# A helical minibinder on the sheet of the copper chaperone PCu(A)C

The surface covered by the binder was a stretch of β-sheet and its adjoining loops on the copper chaperone PCu(A)C. Leucine and valine side chains lay exposed on the strands, with lysines, an arginine and a glycine-rich loop around them. The 94-residue minibinder laid its second helix across this face, while its first and third helices reached the margins.

Target sequence: MKLLHTLLALGLAISGAAHAAGAHGHEDKPLHGGIVAEAKDLDYEFVARADRLQLYVRDHGKPVNPAGATAKVTLLAGGGSREVPLQPMADRLEAAGSFQVAAGTKAVAVVALAGKPPVSVRFVLK

Starting binder sequence: SEELRRAFERIAREFQVAMERLRRGGRDPELIERLMVDLVMFKEALINGRADELERLAEELIRDFREASPERAERLRRAVEEALRAYGAAARAQ

Computed backbone of the complex, before any changes:
């Protein structure tokens, strides 16, 4: 009985979109109007527009320099997937194009900062 | 490695069959999308050497696949174990 109640509580916590709700404990509030998710002690803000995908990286509120980084985003929409490479810019990683970015769209970003192993981050668009 | 590539291709084939059956059956598209996320996450962890997450991602992938296609779940589990073995062999040869 105790293990079942614990699993149900954990399952409810996993199903929450709390990462997108903001107002957490430090910098889960978006700075660029995107969705913020944490992975490996860094914060990732993903901004998805019909003409542009943008990814910002912060370390405890401090912007991380994307120079030398590589990233790609897989958008999951319409029963299919689309893989989009992002290019490093001065303050973000970005791709220009034409994208389906409806609320509820799922995305997976794979980000390799310079000198670091790749990290995968999940997003659900609002 | 060729062994890792073949094992992952088997996993991807099982996912394709399961997702197609869900689409034809009019099942909730949320489960299909969750399967797609699981597959992408596992694939990237294998390719990019995220050994610290592989076991957890494999467990999530197998669990969600069993929900979608219980009759093929054992076949998938074996393919995932094969991929993990091939990954371990390739990592040791580094």
């Amino acid at each position: 009985m105790k293990l079942l109640h614990t699993l149900l509580a954990l399952g409810l916590a996993i199903s929450g979109a709390a990462h997108a709700a903001g107002a957490h404990g430090h910098e889960d509030k978006p700075l660029h109007g995107g969705i913020v998710a944490e992975a490996k002690d860094l914060d990732y803000e993903f901004v998805a527009r019909a003409d542009r995908l943008q990814l910002y990286v912060r370390d405890h509120g401090k912007p991380v320099n994307p120079a030398g980084a590589t990233a790609k985003v897989t958008l999951l929409a319409g029963g299919g997937s689309r893989e989009v490479p992002l290019q490093p810019m001065a303050d973000r990683l970005e791709a220009a194009g034409s994208f389906q970015v409806a609320a509820g769209t799922k995305a997976v970003a794979v980000v390799a900062l310079a000198g670091k192993p790749p990290v995968s981050v999940r997003f659900v668009l609002k | 490695s060729e062994e890792l590539r073949r094992a992952f291709e088997r996993i991807a084939r099982e996912f394709q069959v399961a997702m197609e059956r869900l689409r034809r059956g009019g099942r909730d598209p949320e489960l299909i999308e969750r399967l797609m996320v699981d597959l992408v996450m596992f694939k990237e962890a294998l390719i990019n050497g995220r050994a610290d997450e592989l076991e957890r991602l494999a467990e999530e992938l197998i669990r969600d696949f069993r929900e979608a296609s219980p009759e093929r779940a054992e076949r998938l589990r074996r393919a995932v174990e094969e991929a993990l073995r091939a990954y371990g062999a390739a990592a040791r040869a580094q």

All structures were computed, and the effect of each change was inferred from the modelled interface rather than measured. Each step altered the incumbent, the best design up to that point.

## The second helix and the charged rim

With alanine in place of Asp52, the predicted bond with the target was far weaker than in the starting design. On the binder's third helix, Asp52 had formed a salt bridge with the target's Lys40. Alanine could offer no such pairing, which may explain the loss, although the variant could not be placed reliably on the target.

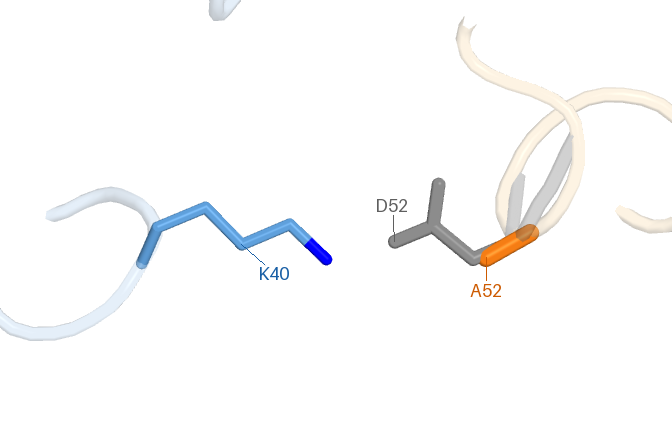
Alanine (orange) in place of Asp52 (gray), laid onto the earlier pose, with the target's Lys40 (blue). In every panel, a dashed line is a polar contact in that particular model; some don't hold up in repeat predictions, and the text doesn't count them.

Histidine in place of Met41 sharply lowered the predicted affinity. From the middle of the second helix, the methionine had rested against the target's Val108, Ser120 and Arg122. No dependable binding arrangement emerged for the variant. A rigid, polar ring was probably a poor substitute for a flexible nonpolar chain beside a valine.

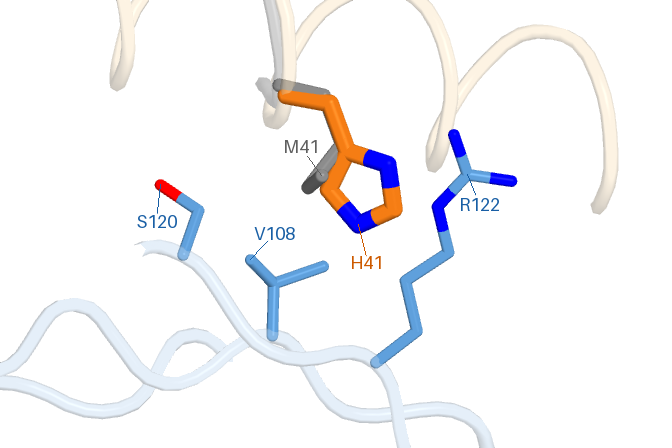
Histidine in place of Met41, laid onto the earlier pose, with the target's Val108, Ser120 and Arg122.

For aspartate in place of Met41, computed binding was far lower, and the binder's position was again uncertain. The target's Arg122 offered a possible charge partner, but a short carboxylate presumably could not cover the target's Val108 and would be costly to strip of water. The starting design remained the incumbent.

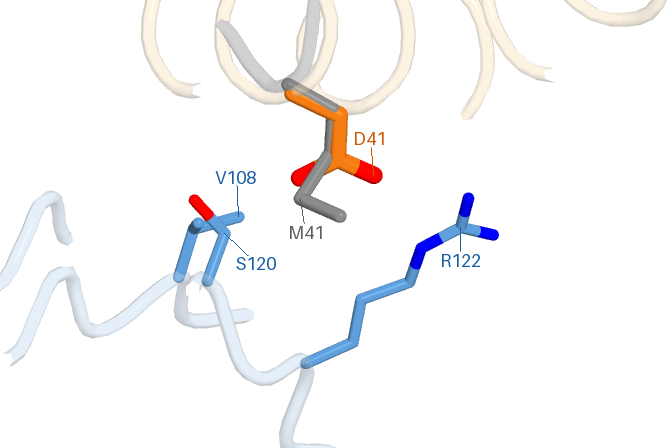
Aspartate in place of Met41, laid onto the earlier pose, with the target's Val108, Ser120 and Arg122.

With aspartate in place of Glu33, the modelled bond was stronger than in the incumbent. The glutamate, early in the second helix, had lain against the target's Lys106 and formed a salt bridge with it. In the variant the binder shifted, and Asp33 met the target's Ala77 and hydrogen-bonded to the backbone of its Gly78 and Gly79. Glycines leave their backbone accessible, and a short carboxylate appeared well suited to gripping it. The change was carried forward.

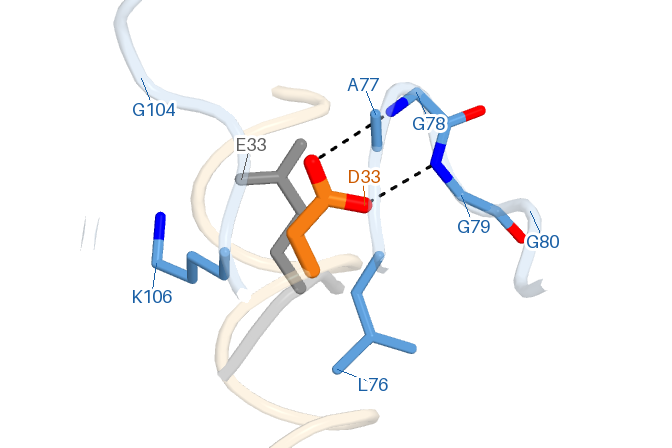
Aspartate in place of Glu33, with target residues including Ala77, Gly78, Gly79 and Lys106.

Lysine in place of Glu60 greatly reduced the expected affinity and was discarded. The third-helix glutamate had formed a salt bridge with the target's Arg122, whereas the lysine found no lasting partner and the binder moved. Reversing the charge likely exchanged an attraction for a repulsion.

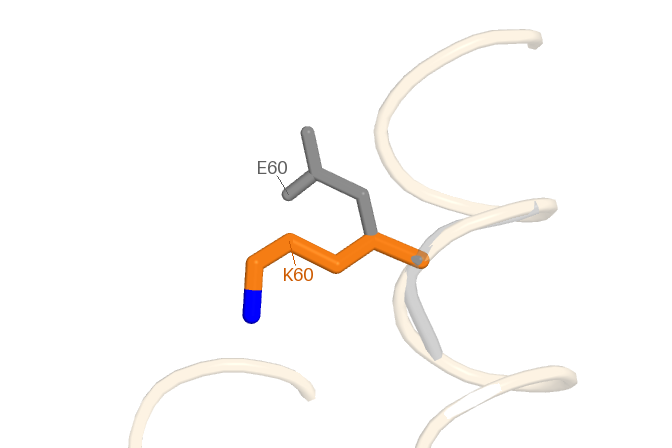
Lysine in place of Glu60, with the old binder laid onto the new pose and no target residue near enough to draw.

For phenylalanine in place of Met36, predicted binding was much lower, so methionine stayed. This second-helix residue had leaned on the target's Leu76, and the variant yielded no trustworthy pose. Since both side chains are nonpolar, the difficulty may have been the bulk and stiffness of the ring.

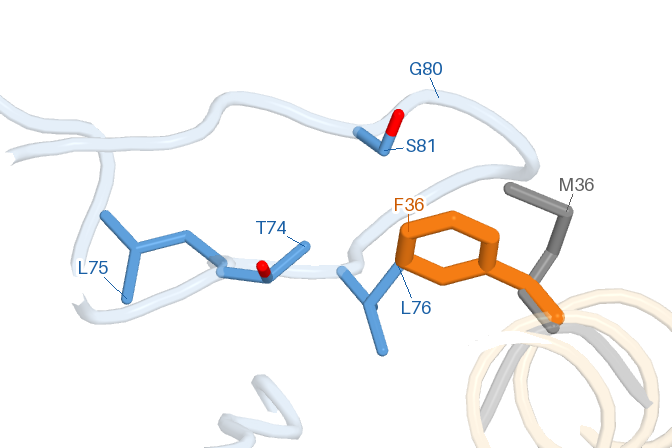
Phenylalanine in place of Met36, laid onto the earlier pose, with target residues including Thr74, Leu76 and Gly80.

With glutamate in place of Arg34, the computed bond was stronger than in the incumbent. The arginine, also on the second helix, had only grazed the target's Lys106, while the glutamate settled against it. No salt bridge was seen between them, but replacing a positive charge with a negative one beside a lysine plausibly helped. The gain came even though the binder's Lys43 now sat near the target's similarly charged Lys72. Glu34 joined Asp33 in the incumbent.

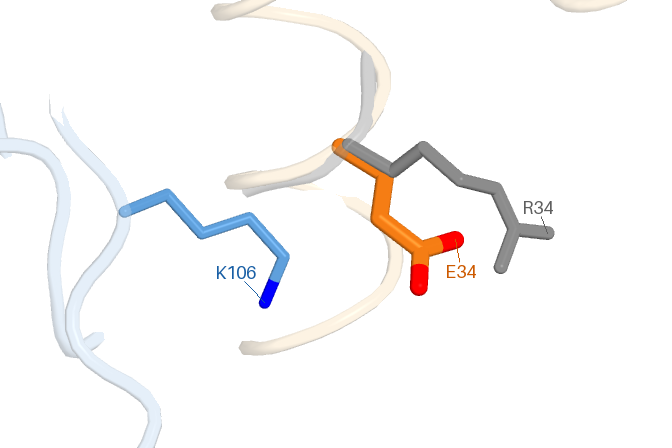
Glutamate in place of Arg34, with the target's Lys106.

## The glycine-rich loop and the central strands

Phenylalanine in place of Arg23 lowered the predicted affinity steeply. From the first helix, the arginine had hydrogen-bonded to the backbone of the target's Gly79. Phenylalanine, which cannot donate that bond, made no stable contact. The binder shifted, bringing its Arg50 against the target's Lys40 but lifting its Met36 and Val40 off the target's Leu76 and Thr74, respectively. The change was dropped.

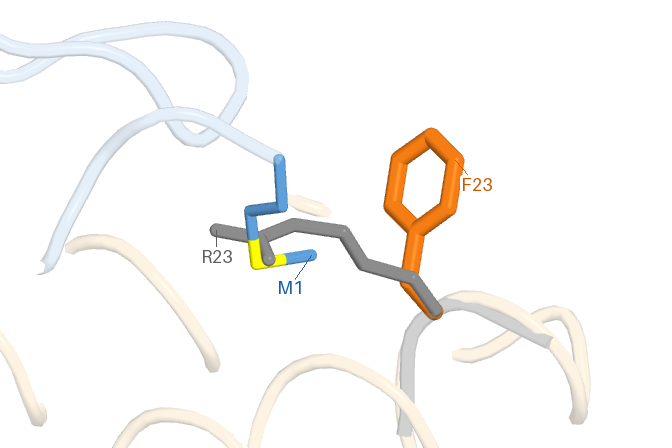
Phenylalanine in place of Arg23, with the old binder laid onto the new pose and the target's Met1 drawn.

For alanine in place of Met41, modelled binding was far lower, with no reliable placement of the binder. Alanine introduced neither charge nor bulk, so the result suggested that methionine's reach to the target's Val108, Ser120 and Arg122 mattered in itself. Methionine was retained.

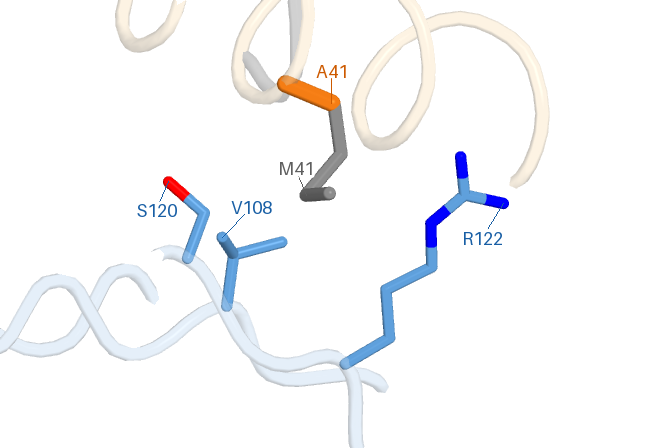
Alanine in place of Met41, laid onto the earlier pose, with the target's Val108, Ser120 and Arg122.

With tyrosine in place of Arg23, the predicted bond was weaker than in the incumbent. Despite its hydroxyl, tyrosine neither kept the hydrogen bond to the target's Gly79 nor found another steady partner. The binder moved, and its Met36 again left the target's Leu76. Both aromatic variants suggested that arginine, which was kept, helped tether the binder in position.

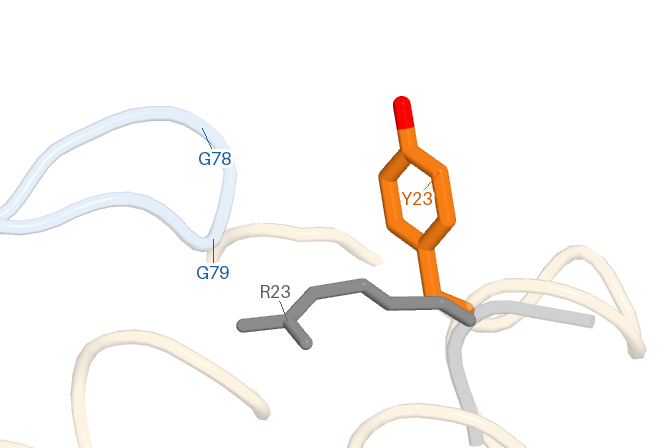
Tyrosine in place of Arg23, with the target's Gly78 and Gly79.

Glutamate in place of Met41 cut the computed affinity severely and was rejected. It hydrogen-bonded to the target's Ser120 and formed a salt bridge with its Arg122, but gave up the contact with its Val108. The binder's Arg50 also switched its hydrogen bond from the backbone of the target's Pro118 to Ser120. Taken with histidine, aspartate and alanine, this implied a need for a long nonpolar side chain that new polar contacts could not satisfy.

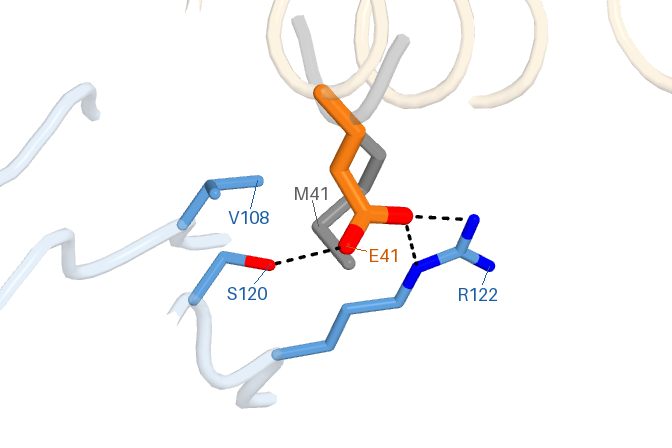
Glutamate in place of Met41, with the target's Val108, Ser120 and Arg122.

For isoleucine in place of Leu57, expected binding was lower, and leucine stayed. This third-helix residue had merely brushed the target's Arg122, and isoleucine held no contact. As the binder shifted, its Glu34 and Val40 parted from the target's Lys106 and Thr74. Leucine's own slight contact hardly explained the result; branching nearer the backbone may have disturbed the helical bundle.

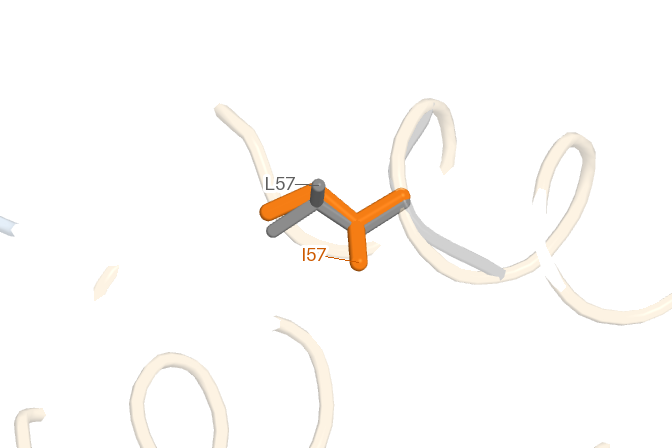
Isoleucine in place of Leu57, with the old binder laid onto the new pose and no target residue near enough to draw.

## The binder's connecting loop and its flanking helices

With methionine in place of Arg50, the modelled bond was stronger than in the incumbent. In the loop between the second and third helices, the arginine had hydrogen-bonded to the backbone of the target's Pro118 while lying near its positive Lys40. Methionine instead lay along the target's Pro118, Val119 and Ser120. The pose shifted, separating the binder's Pro29 and Ile32 from the glycine-rich loop and its Lys43 from the target's Lys72. Added nonpolar contact and reduced repulsion probably outweighed the losses, and Met50 entered the incumbent.

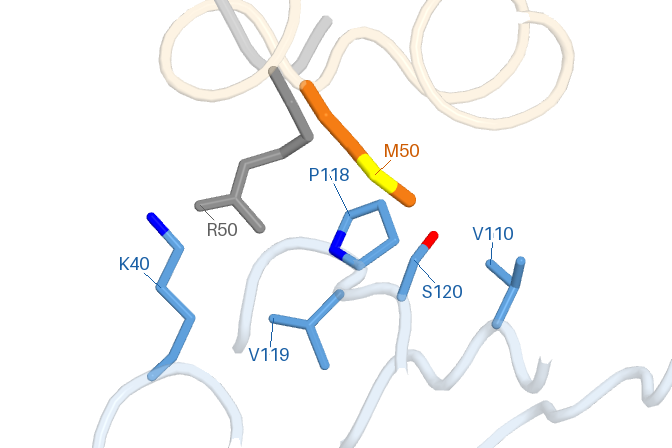
Methionine in place of Arg50, with the target's Lys40, Val110, Pro118, Val119 and Ser120.

Leucine in place of Val40 left the predicted affinity about unchanged and was not adopted. Both side chains reached from the second helix to the target's Thr74 and Val108, although the binder moved and its Lys43 lost a salt bridge with the target's Glu83. The site seemed to tolerate the extra carbon without rewarding it.

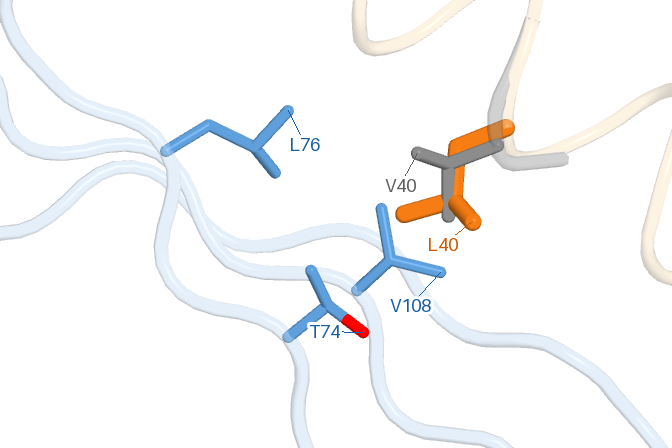
Leucine in place of Val40, with the target's Thr74, Leu76 and Val108.

For aspartate in place of Glu53, computed binding was roughly steady, and the incumbent stood. Either acid on the third helix paired with the target's Lys40, suggesting that charge mattered more than length. In the shifted pose, the binder's Asp52 lost its own bridge to that lysine, while its Val37 gained contact with the target's Val108.

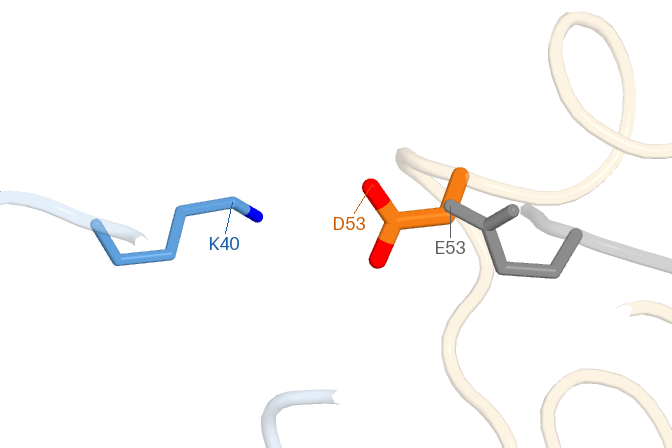
Aspartate in place of Glu53, with the target's Lys40.

With isoleucine in place of Val37, the predicted bond was weaker than in the incumbent. This second-helix position still touched the target's Leu76, Lys106 and Arg122, but the binder was displaced. Its Asp33 abandoned the target's Ala77, Gly78 and Gly79 for a salt bridge with Lys106, and its Glu34 paired with the target's Arg122. The new bridges apparently did not repay the lost grip on the loop, and valine was kept.

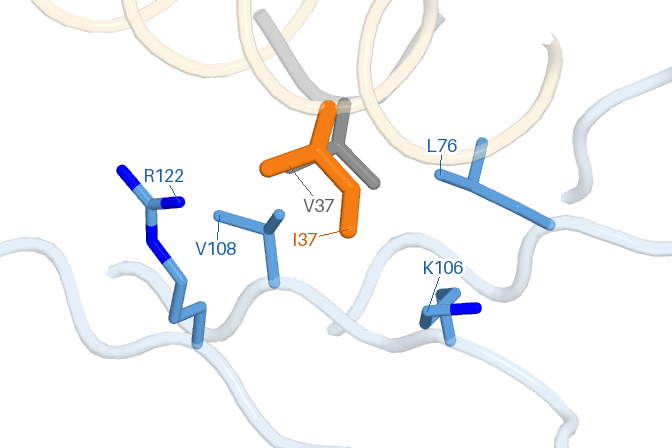
Isoleucine in place of Val37, with the target's Leu76, Lys106, Val108 and Arg122.

## The interface as a whole

The best design carried aspartate in place of Glu33, glutamate in place of Arg34 and methionine in place of Arg50. Its interface was modelled with confidence, and its predicted binding was far stronger than at the start.

Final binder sequence: SEELRRAFERIAREFQVAMERLRRGGRDPELIDELMVDLVMFKEALINGMADELERLAEELIRDFREASPERAERLRRAVEEALRAYGAAARAQ

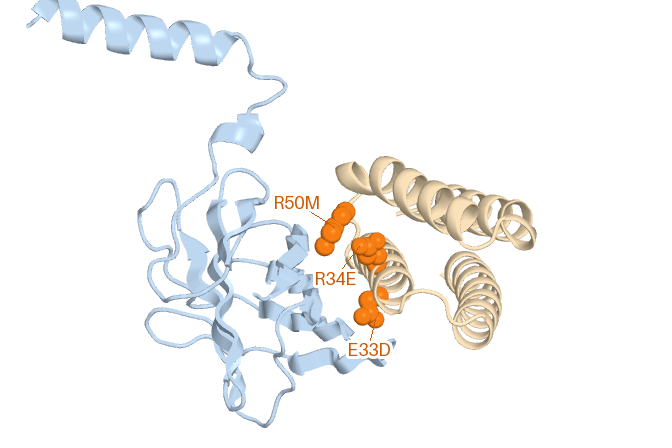
The final complex, with the target pale blue, the binder pale orange and the side chains that differ from the start as orange spheres.

The predictions favored a nonpolar stripe of binder residues Met36, Val37, Val40 and Met41 over the target's Leu76 and Val108, extended by the binder's Met50 along the target's Pro118 to Ser120. Binder positions 36 and 41 favored long, flexible methionine, position 37 preferred valine to isoleucine, and position 40 accepted valine or leucine.

Around that stripe, they favored the binder's Arg23 and Asp33 for hydrogen bonds to the glycine-rich loop, and acids facing the target's positive rim: Glu34 at Lys106, Asp52 and either acid at position 53 at Lys40, and Glu60 at Arg122. They disfavored aromatic rings at binder positions 23 and 36, small or polar residues at 41, isoleucine at 57, loss of the acid at 52, and positive charges at 34, 50 and 60.